Q: The target is 8-oxo-dGTP diphosphatase from Bacillota.

Target sequence: MEHRKNIVVVLKGLILHKGTVLIVQRAPHDEVGGGTWELVGGGMRFGEELEAALIREIEEEVGLTVTVEKVLYAATFQTHPTRQVVILTYLCTSEQHEVILSKEHIHYCWATKDEARQLLPPAIVYDFEKNGVFSLAEWR

Starting minibinder: VRRYLRRFRRYRRRALRKARRLGNDVPLLREFFRTQRANQVRALEVAEEEGLSLERWFRSGMEYLRAAVDAFHRGIPAEDAPRFD

Computed backbone of the complex, before any changes:
């Protein structure tokens, strides 16, 4: 009965450029969630600062250098009986809009609010609704 | 909402029965389902309040739940289990 239970921290960037937000589509693979749209981000490494980890993940995944503005919300859910994810979602801005995807993603979209509401999975849409993310004035 | 919770409970029953057959940690899986039921109730309430499709929300949540439970049944370590948001 001595199962190791882990809590991991995943950082996500809501990346704004000229009124639109970058969302990305996961590549098909043997994981559940292939083809699902999500925010750019990934797990922090032991010893990393939060914003530095996010900046690193964004550069790795989409080739952008961003300014991290502020935290928007935190959420949590389990992905396994012994694994819990804490998501910290940050508002970010980018002067660049040219995206260079890593192998982890197959498509991207600089989305309006309506496009994001349509493409993102229900869980993310509901987190956005709950936390007033769709009310950001800079997001068209 | 009531019919979605019946579907959830039916799945829970099957999953716990399978865990018992496989000799897995049934108490741990039961605890996981308790948390997941609470999440499903909250999600359905939000979807109803926002006028969103209850079926779409329920199916999305069940997809992730089934993946986690499948990994658990197969003895896949948590760090190797399917990842999603």
């Amino acid at each position: 009965m001595e199962h190791r239970k882990n809590i991991v921290v995943v950082l996500k960037g809501l990346i704004l450029h000229k009124g639109t937000v970058l969302i990305v589509q996961r590549a098909p693979h043997d994981e559940v969630g292939g083809g699902t749209w999500e925010l750019v981000g990934g797990g922090m490494r032991f010893g990393e600062e939060l914003e530095a980890a996010l900046i690193r993940e964004i550069e790795e995944e989409v080739g952008l250098t961003v300014t991290v503005e502020k935290v928007l919300y935190a959420a949590t859910f389990q992905t396994h009986p012994t694994r819990q994810v804490v998501i910290l979602t940050y508002l970010c801005t980018s002067e660049q809009h040219e995206v260079i995807l890593s192998k982890e993603h197959i498509h991207y979209c600089w989305a309006t609010k309506d496009e994001a509401r349509q493409l993102l999975p229900p869980a993310i849409v509901y987190d956005f609704e709950k936390n007033g993310v769709f009310s950001l004035a800079e997001w068209r | 909402v009531r019919r979605y919770l019946r579907r959830f409970r039916r799945y829970r029953r099957r999953a716990l029965r399978k865990a018992r057959r496989l000799g897995n940690d049934v108490p741990l899986l039961r605890e996981f389902f308790r948390t997941q039921r609470a999440n499903q109730v909250r999600a359905l309430e939000v979807a109803e309040e926002e006028g969103l499709s209850l079926e779409r929300w329920f199916r999305s949540g069940m997809e992730y739940l089934r993946a986690a439970v499948d990994a658990f049944h197969r003895g896949i370590p948590a760090e190797d289990a399917p990842r999603f948001d």

A: Every structure and every verdict on binding here comes from prediction, not measurement.

Q: What does E63I, in the binder's third helix, do?

A: It is predicted to be harmless, with no real gain. E63 rests against target V32, while isoleucine finds no lasting partner. New contacts, including a hydrogen bond from binder Q36 to target Q78, may compensate. The starting sequence remains the working design.

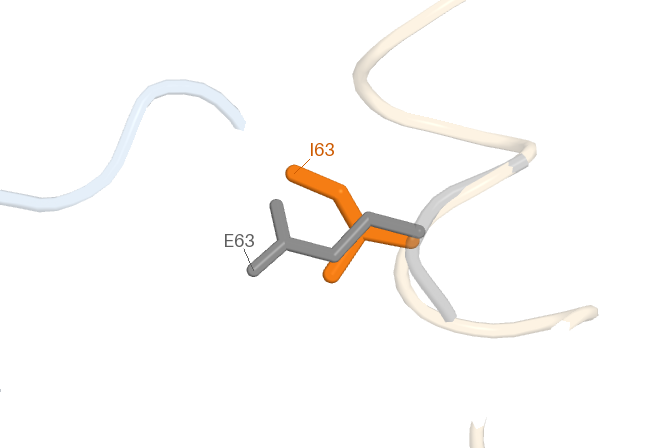
E63I, with the old binder overlaid on the new pose, the old side chain gray and the new orange; target residues, blue in close-ups, are too distant to appear. Only one of the repeated predictions is pictured each time, with dashes for its possible hydrogen bonds; a bond that most other predictions lack is treated as absent in the text.

Q: What about A68M/F72K/A78I, in helix 3 and the following loop?

A: This mutant is predicted to be very harmful. Originally, binder F72 meets target P81, binder A78 meets target H80 and T82, and binder A68 grazes that patch. The mutant cannot be placed reliably, so contacts cannot identify the cause.

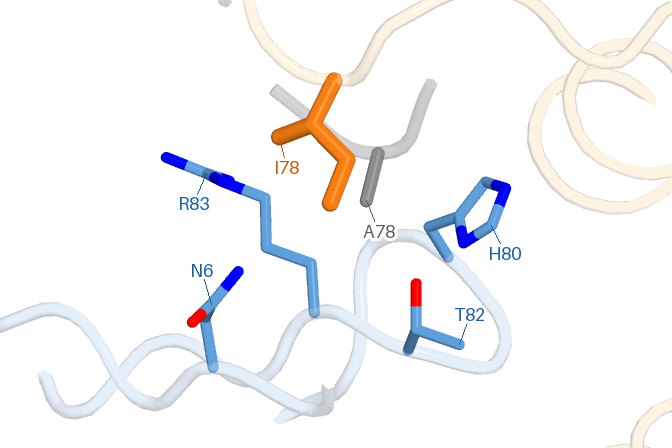
A78I, overlaid on the earlier pose, with target N6, H80, T82 and R83.

Q: And F72V alone, in helix 3?

A: It is predicted to be neutral and is not kept. Valine retains the contact with target P81 and adds target H80, suggesting that a smaller hydrophobic side chain suffices.

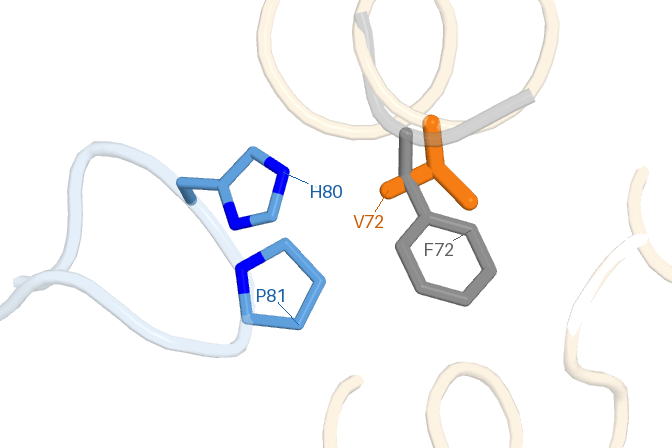
F72V beside target H80 and P81.

Q: How does L28M, in helix 2, fare?

A: The prediction is that it is harmful. Both side chains lie against target H3, P81 and T82, so the contacts leave the loss unexplained. Branched leucine may fit better than flexible methionine.

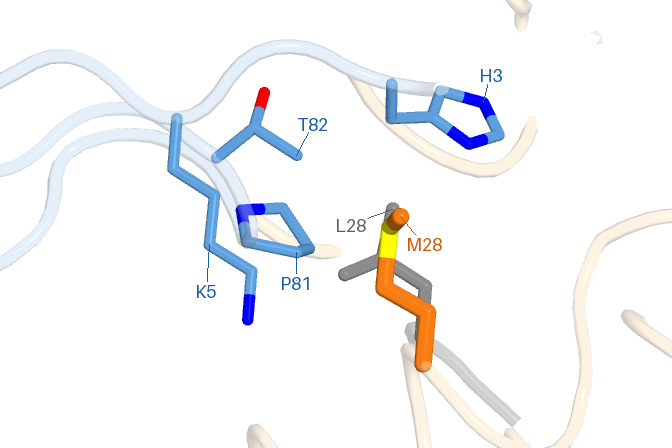
L28M with target H3, K5, P81 and T82.

Q: What happens with L28D/F32E/F84L, in helix 2 and the tail?

A: The combination is predicted to be severely harmful, and no dependable pose emerges. Binder L28 and F32 originally cover target P81 and its neighbours, while binder F84 touches target T79. Burying two carboxylates is probably costly, though no substitution is isolated.

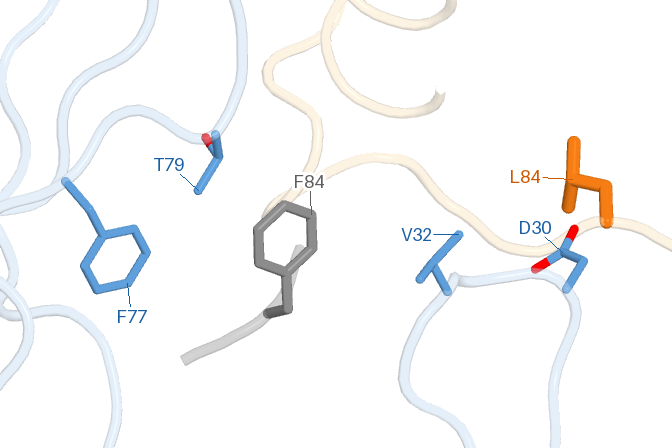
F84L, overlaid on the earlier pose, with target D30, V32, F77 and T79.

Q: What does Y64R do in helix 3?

A: It is predicted to be helpful and enters the working design. Tyrosine only brushes target T36 and P121. Arginine lies against target F77 and A123 and forms a salt bridge with target D127, so its long stem and charged tip seem to suit this mixed surface. The binder shifts, and its Q36, R56 and E63 gain polar contacts, although its E31 loses a salt bridge to target K5.

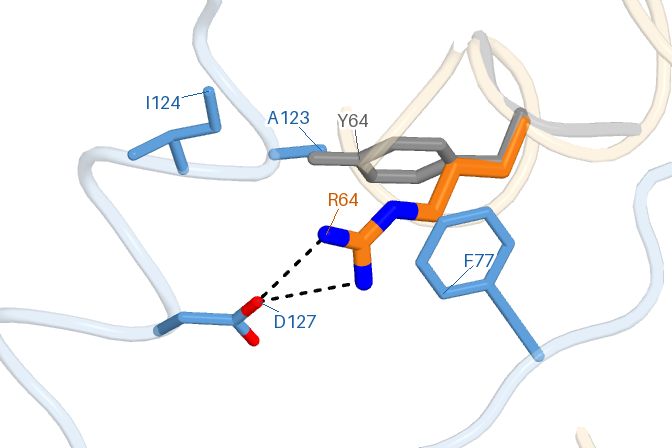
Y64R, with the old binder overlaid on the new pose, near target F77, A123, I124 and D127.

Q: How about L28T/R56V/A68S, across helices 2 and 3?

A: Together they are predicted to be very harmful. Threonine hardly reaches the patch that leucine covers. Valine gives up arginine's hydrogen bond to target Y126 and salt bridge to target E129. Serine replaces alanine's packing on target T79 with a hydrogen bond to that backbone, apparently too little compensation.

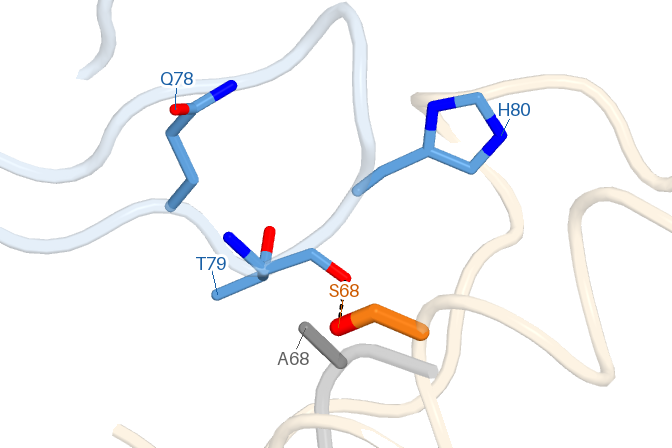
A68S beside target Q78, T79 and H80.

Q: And E63F/A68N/A71L, all in helix 3?

A: This set is predicted to be harmful. Phenylalanine trades glutamate's hydrogen bond to the target A123 backbone for contact with target V32. Asparagine adds bonds to the backbone of target Q78 and H80, and leucine reaches H80 more fully than alanine. However, the pose shifts, separating binder L28 from target P81 and binder R56 from target E129, which may outweigh those gains.

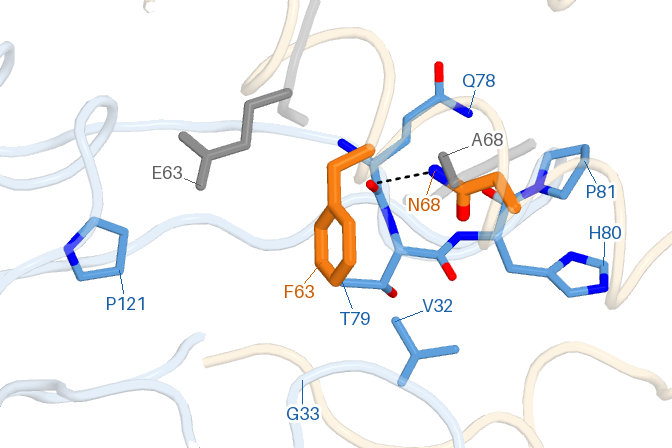
A68N and E63F with target residues including V32, Q78, T79 and H80.

Q: What comes of L28T/R56K/A68G, in helices 2 and 3?

A: A harmful effect is predicted. Threonine again only skims leucine's patch, and glycine loosens the contact with target T79. Lysine keeps the positive charge yet loses target Y126 and E129 in a shifted pose. Any of these could contribute.

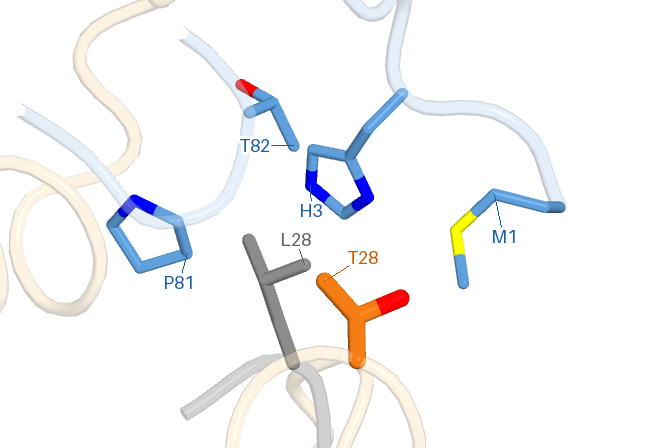
L28T with target M1, H3, P81 and T82.

Q: What about E63R/R64E/F72Y, in helix 3?

A: It is predicted to be harmful. Swapping the charges removes the hydrogen bond to target A123 and the salt bridge to target D127, which may repel the new glutamate. The pose moves, though tyrosine keeps phenylalanine's contacts with target H80 and P81.

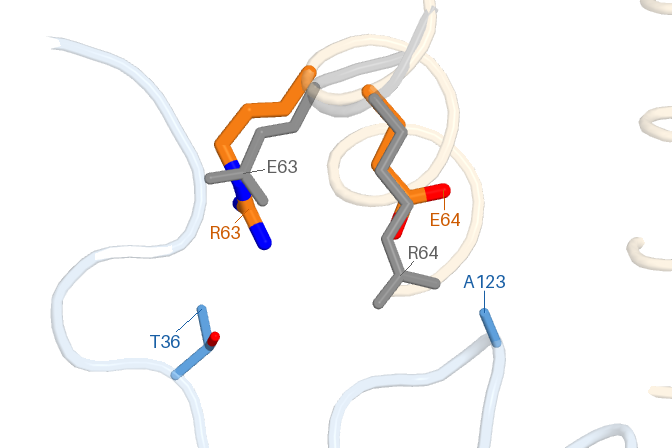
R64E and E63R, with the old binder overlaid on the new pose, near target T36 and A123.

Q: And R12L/E63L/R64L, in helices 1 and 3?

A: The three leucines are predicted to be harmful. Binder position 12 has no stable target contact before or after. The other two lose their hold on target F77, A123 and D127, plausibly because leucine can supply neither polar interaction.

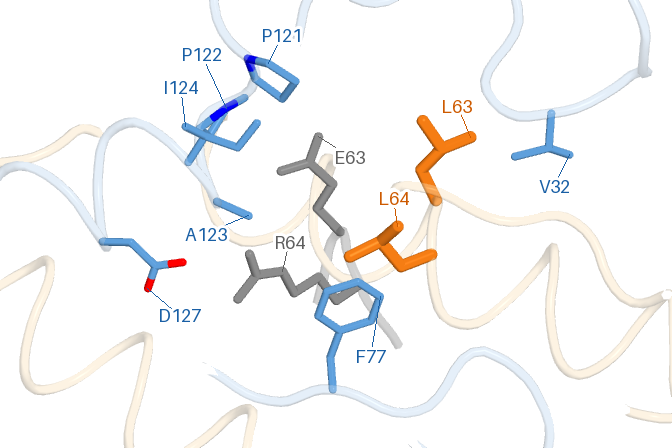
R64L and E63L with target residues including V32, F77, A123 and D127.

Q: How does R56Y, in helix 3, compare?

A: It is predicted to be harmless but no improvement, so arginine stays. Tyrosine gives up the bonds to target Y126 and E129 and merely grazes target P122 and Y126. Those bonds therefore seem dispensable in this pose.

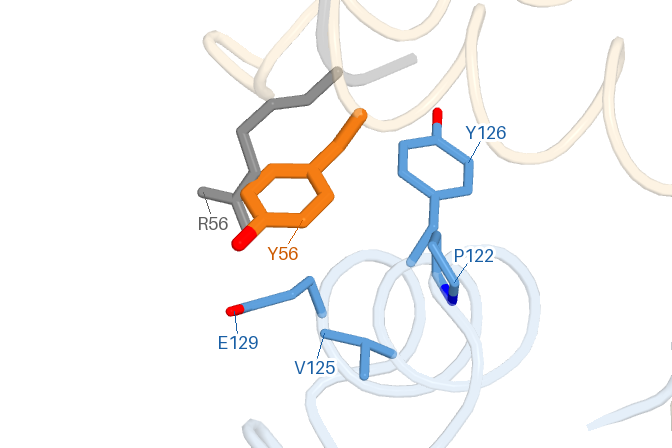
R56Y beside target P122, V125, Y126 and E129.

Q: What does D80S do in the tail?

A: The predicted effect is neutral, and it is not adopted. Neither side chain engages the target consistently, which probably explains the indifference.

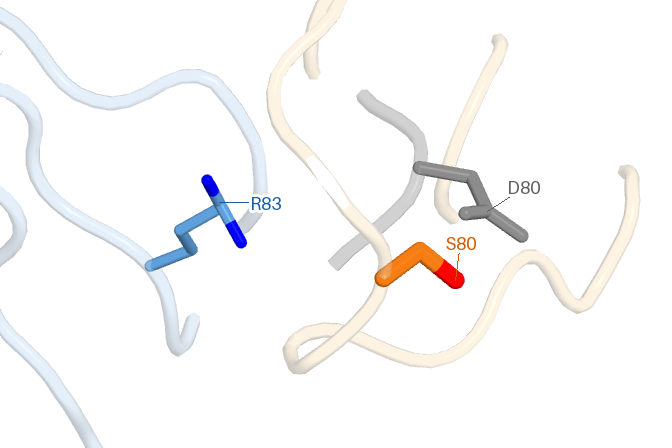
D80S near target R83.

Q: And R64N, in helix 3?

A: This substitution is predicted to be harmful. Asparagine loses arginine's contacts with target F77, A123 and D127, and binder R56 and E63 also lose polar contacts. It is probably too short, and lacks the charge, to replace arginine.

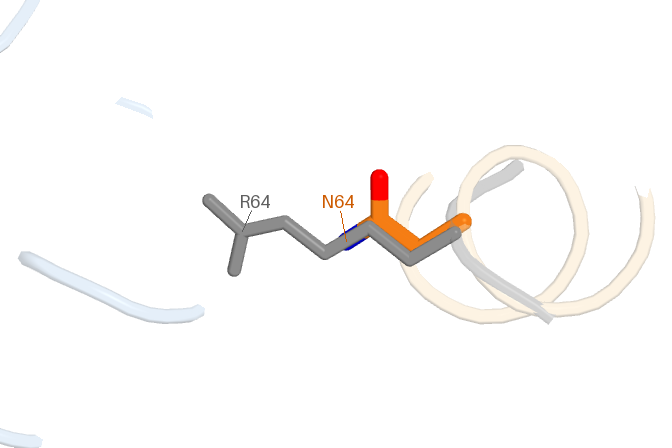
R64N, with the old binder overlaid on the new pose and no target residue near enough to draw.

Q: What about L28H/A81N/P82Y, in helix 2 and the tail?

A: The mutant is predicted to be very harmful. Histidine bonds to the target P81 backbone and meets target K5, but loses leucine's contact with target H3. Asparagine loses the backbone hydrogen bond that alanine makes to target T79. Tyrosine settles against target V8 and R83, whereas proline makes only glancing contact. These mixed changes do not readily explain so large a loss.

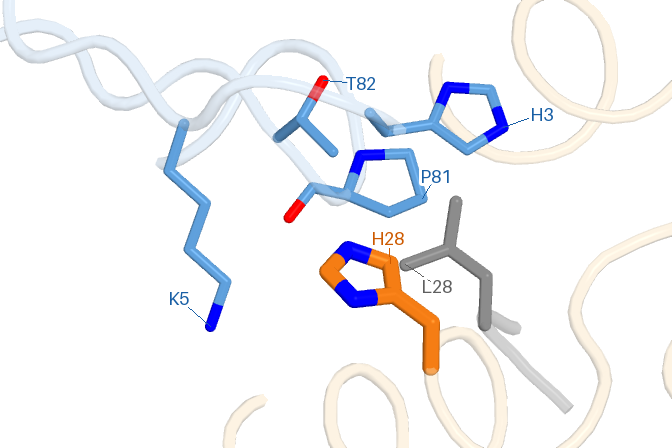
L28H with target H3, K5, P81 and T82.

Q: How does V46F, in helix 2, fare?

A: It is predicted to be helpful and joins Y64R in the working design. Valine has no lasting contact, whereas phenylalanine reaches target Y126 and E129, perhaps filling a gap with its ring. The pose shifts, and binder R56 exchanges its salt bridge to target E129 for a hydrogen bond to the target L120 backbone.

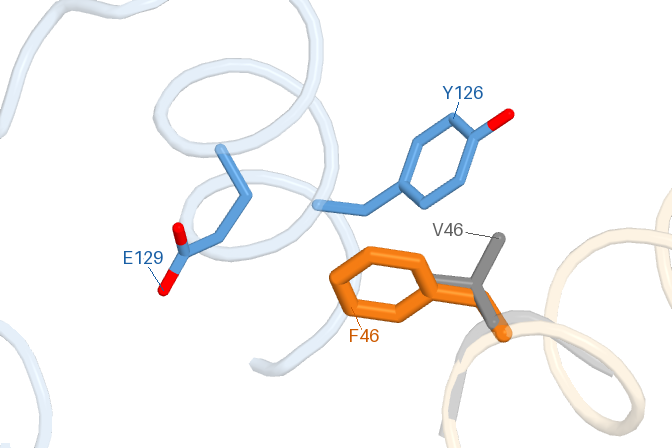
V46F, with the old binder overlaid on the new pose, beside target Y126 and E129.

Q: What does R56Y do in this background?

A: Here it is predicted to be harmful. Tyrosine keeps target P122 and adds target V125, but loses the bond to target L120. The binder moves, and its W57 leaves target P122. Arginine's value apparently depends on the surrounding pose.

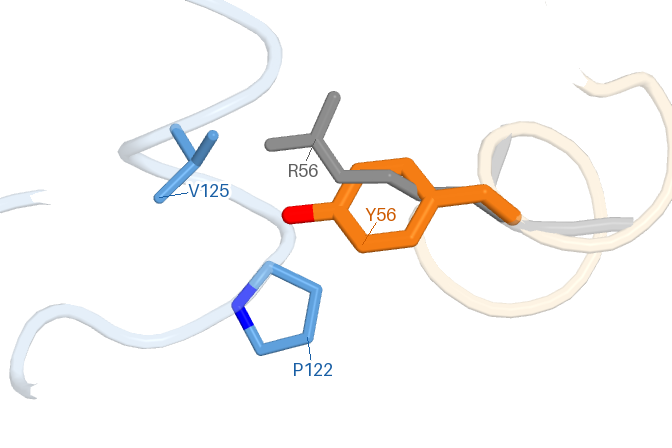
R56Y, with the old binder overlaid on the new pose, beside target P122 and V125.

Q: And N24Q/L52F/A68G, in two loops and helix 3?

A: This mutant is predicted to be helpful, and all three substitutions are kept. Phenylalanine lies against target R117 and V125, where leucine has no regular partner. Binder position 24 stays unengaged, and glycine, like alanine, just skims target T79, H80 and P81. Some contacts lapse, including binder E31's salt bridge to target K5. The new ring is a plausible contributor, but no mutant isolates it.

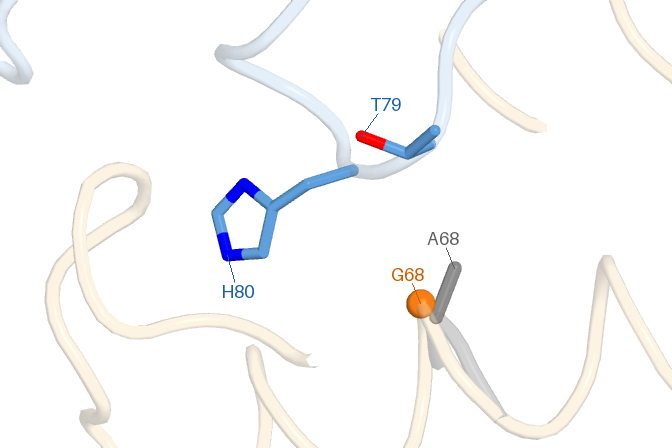
A68G beside target T79 and H80.

Q: Which design is best overall?

A: The one carrying N24Q/V46F/L52F/Y64R/A68G. Its predicted binding is far better than the start's, and its interface is modelled with confidence.

Final sequence: VRRYLRRFRRYRRRALRKARRLGQDVPLLREFFRTQRANQVRALEFAEEEGFSLERWFRSGMERLRAGVDAFHRGIPAEDAPRFD

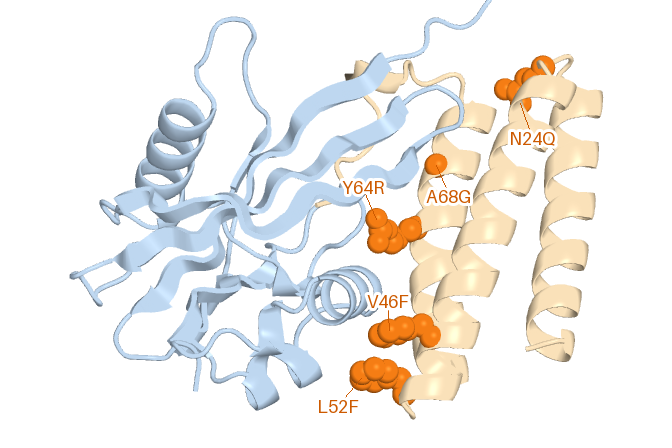
The final complex, with the target pale blue, the binder pale orange and side chains that differ from the start as orange spheres.

Q: What does this target want from a binder?

A: The predictions favor hydrophobic cover on two patches. Binder L28, F32, F72 and A78 surround target H80, P81 and their neighbours. Leucine looks preferred at binder position 28, where even methionine is harmful, while position 72 tolerates valine. On the other patch, aromatic binder residues F46, F52 and W57 together cover target R117, P122, V125 and Y126, with the clearest evidence for F46.

They also favor arginine at binder position 64, although in the final pose it rests on target F77 without the salt bridge to target D127. Once binder F46 is present, arginine is preferred to tyrosine at position 56, where it bonds to the target L120 backbone. Binder positions 63 and 80 each tolerate losing their charge.

The predictions argue against replacing binder L28 or R64. More tentatively, since the evidence comes from combined substitutions, they disfavor charges at binder positions 28, 32 and 72, and anything larger than alanine at position 68.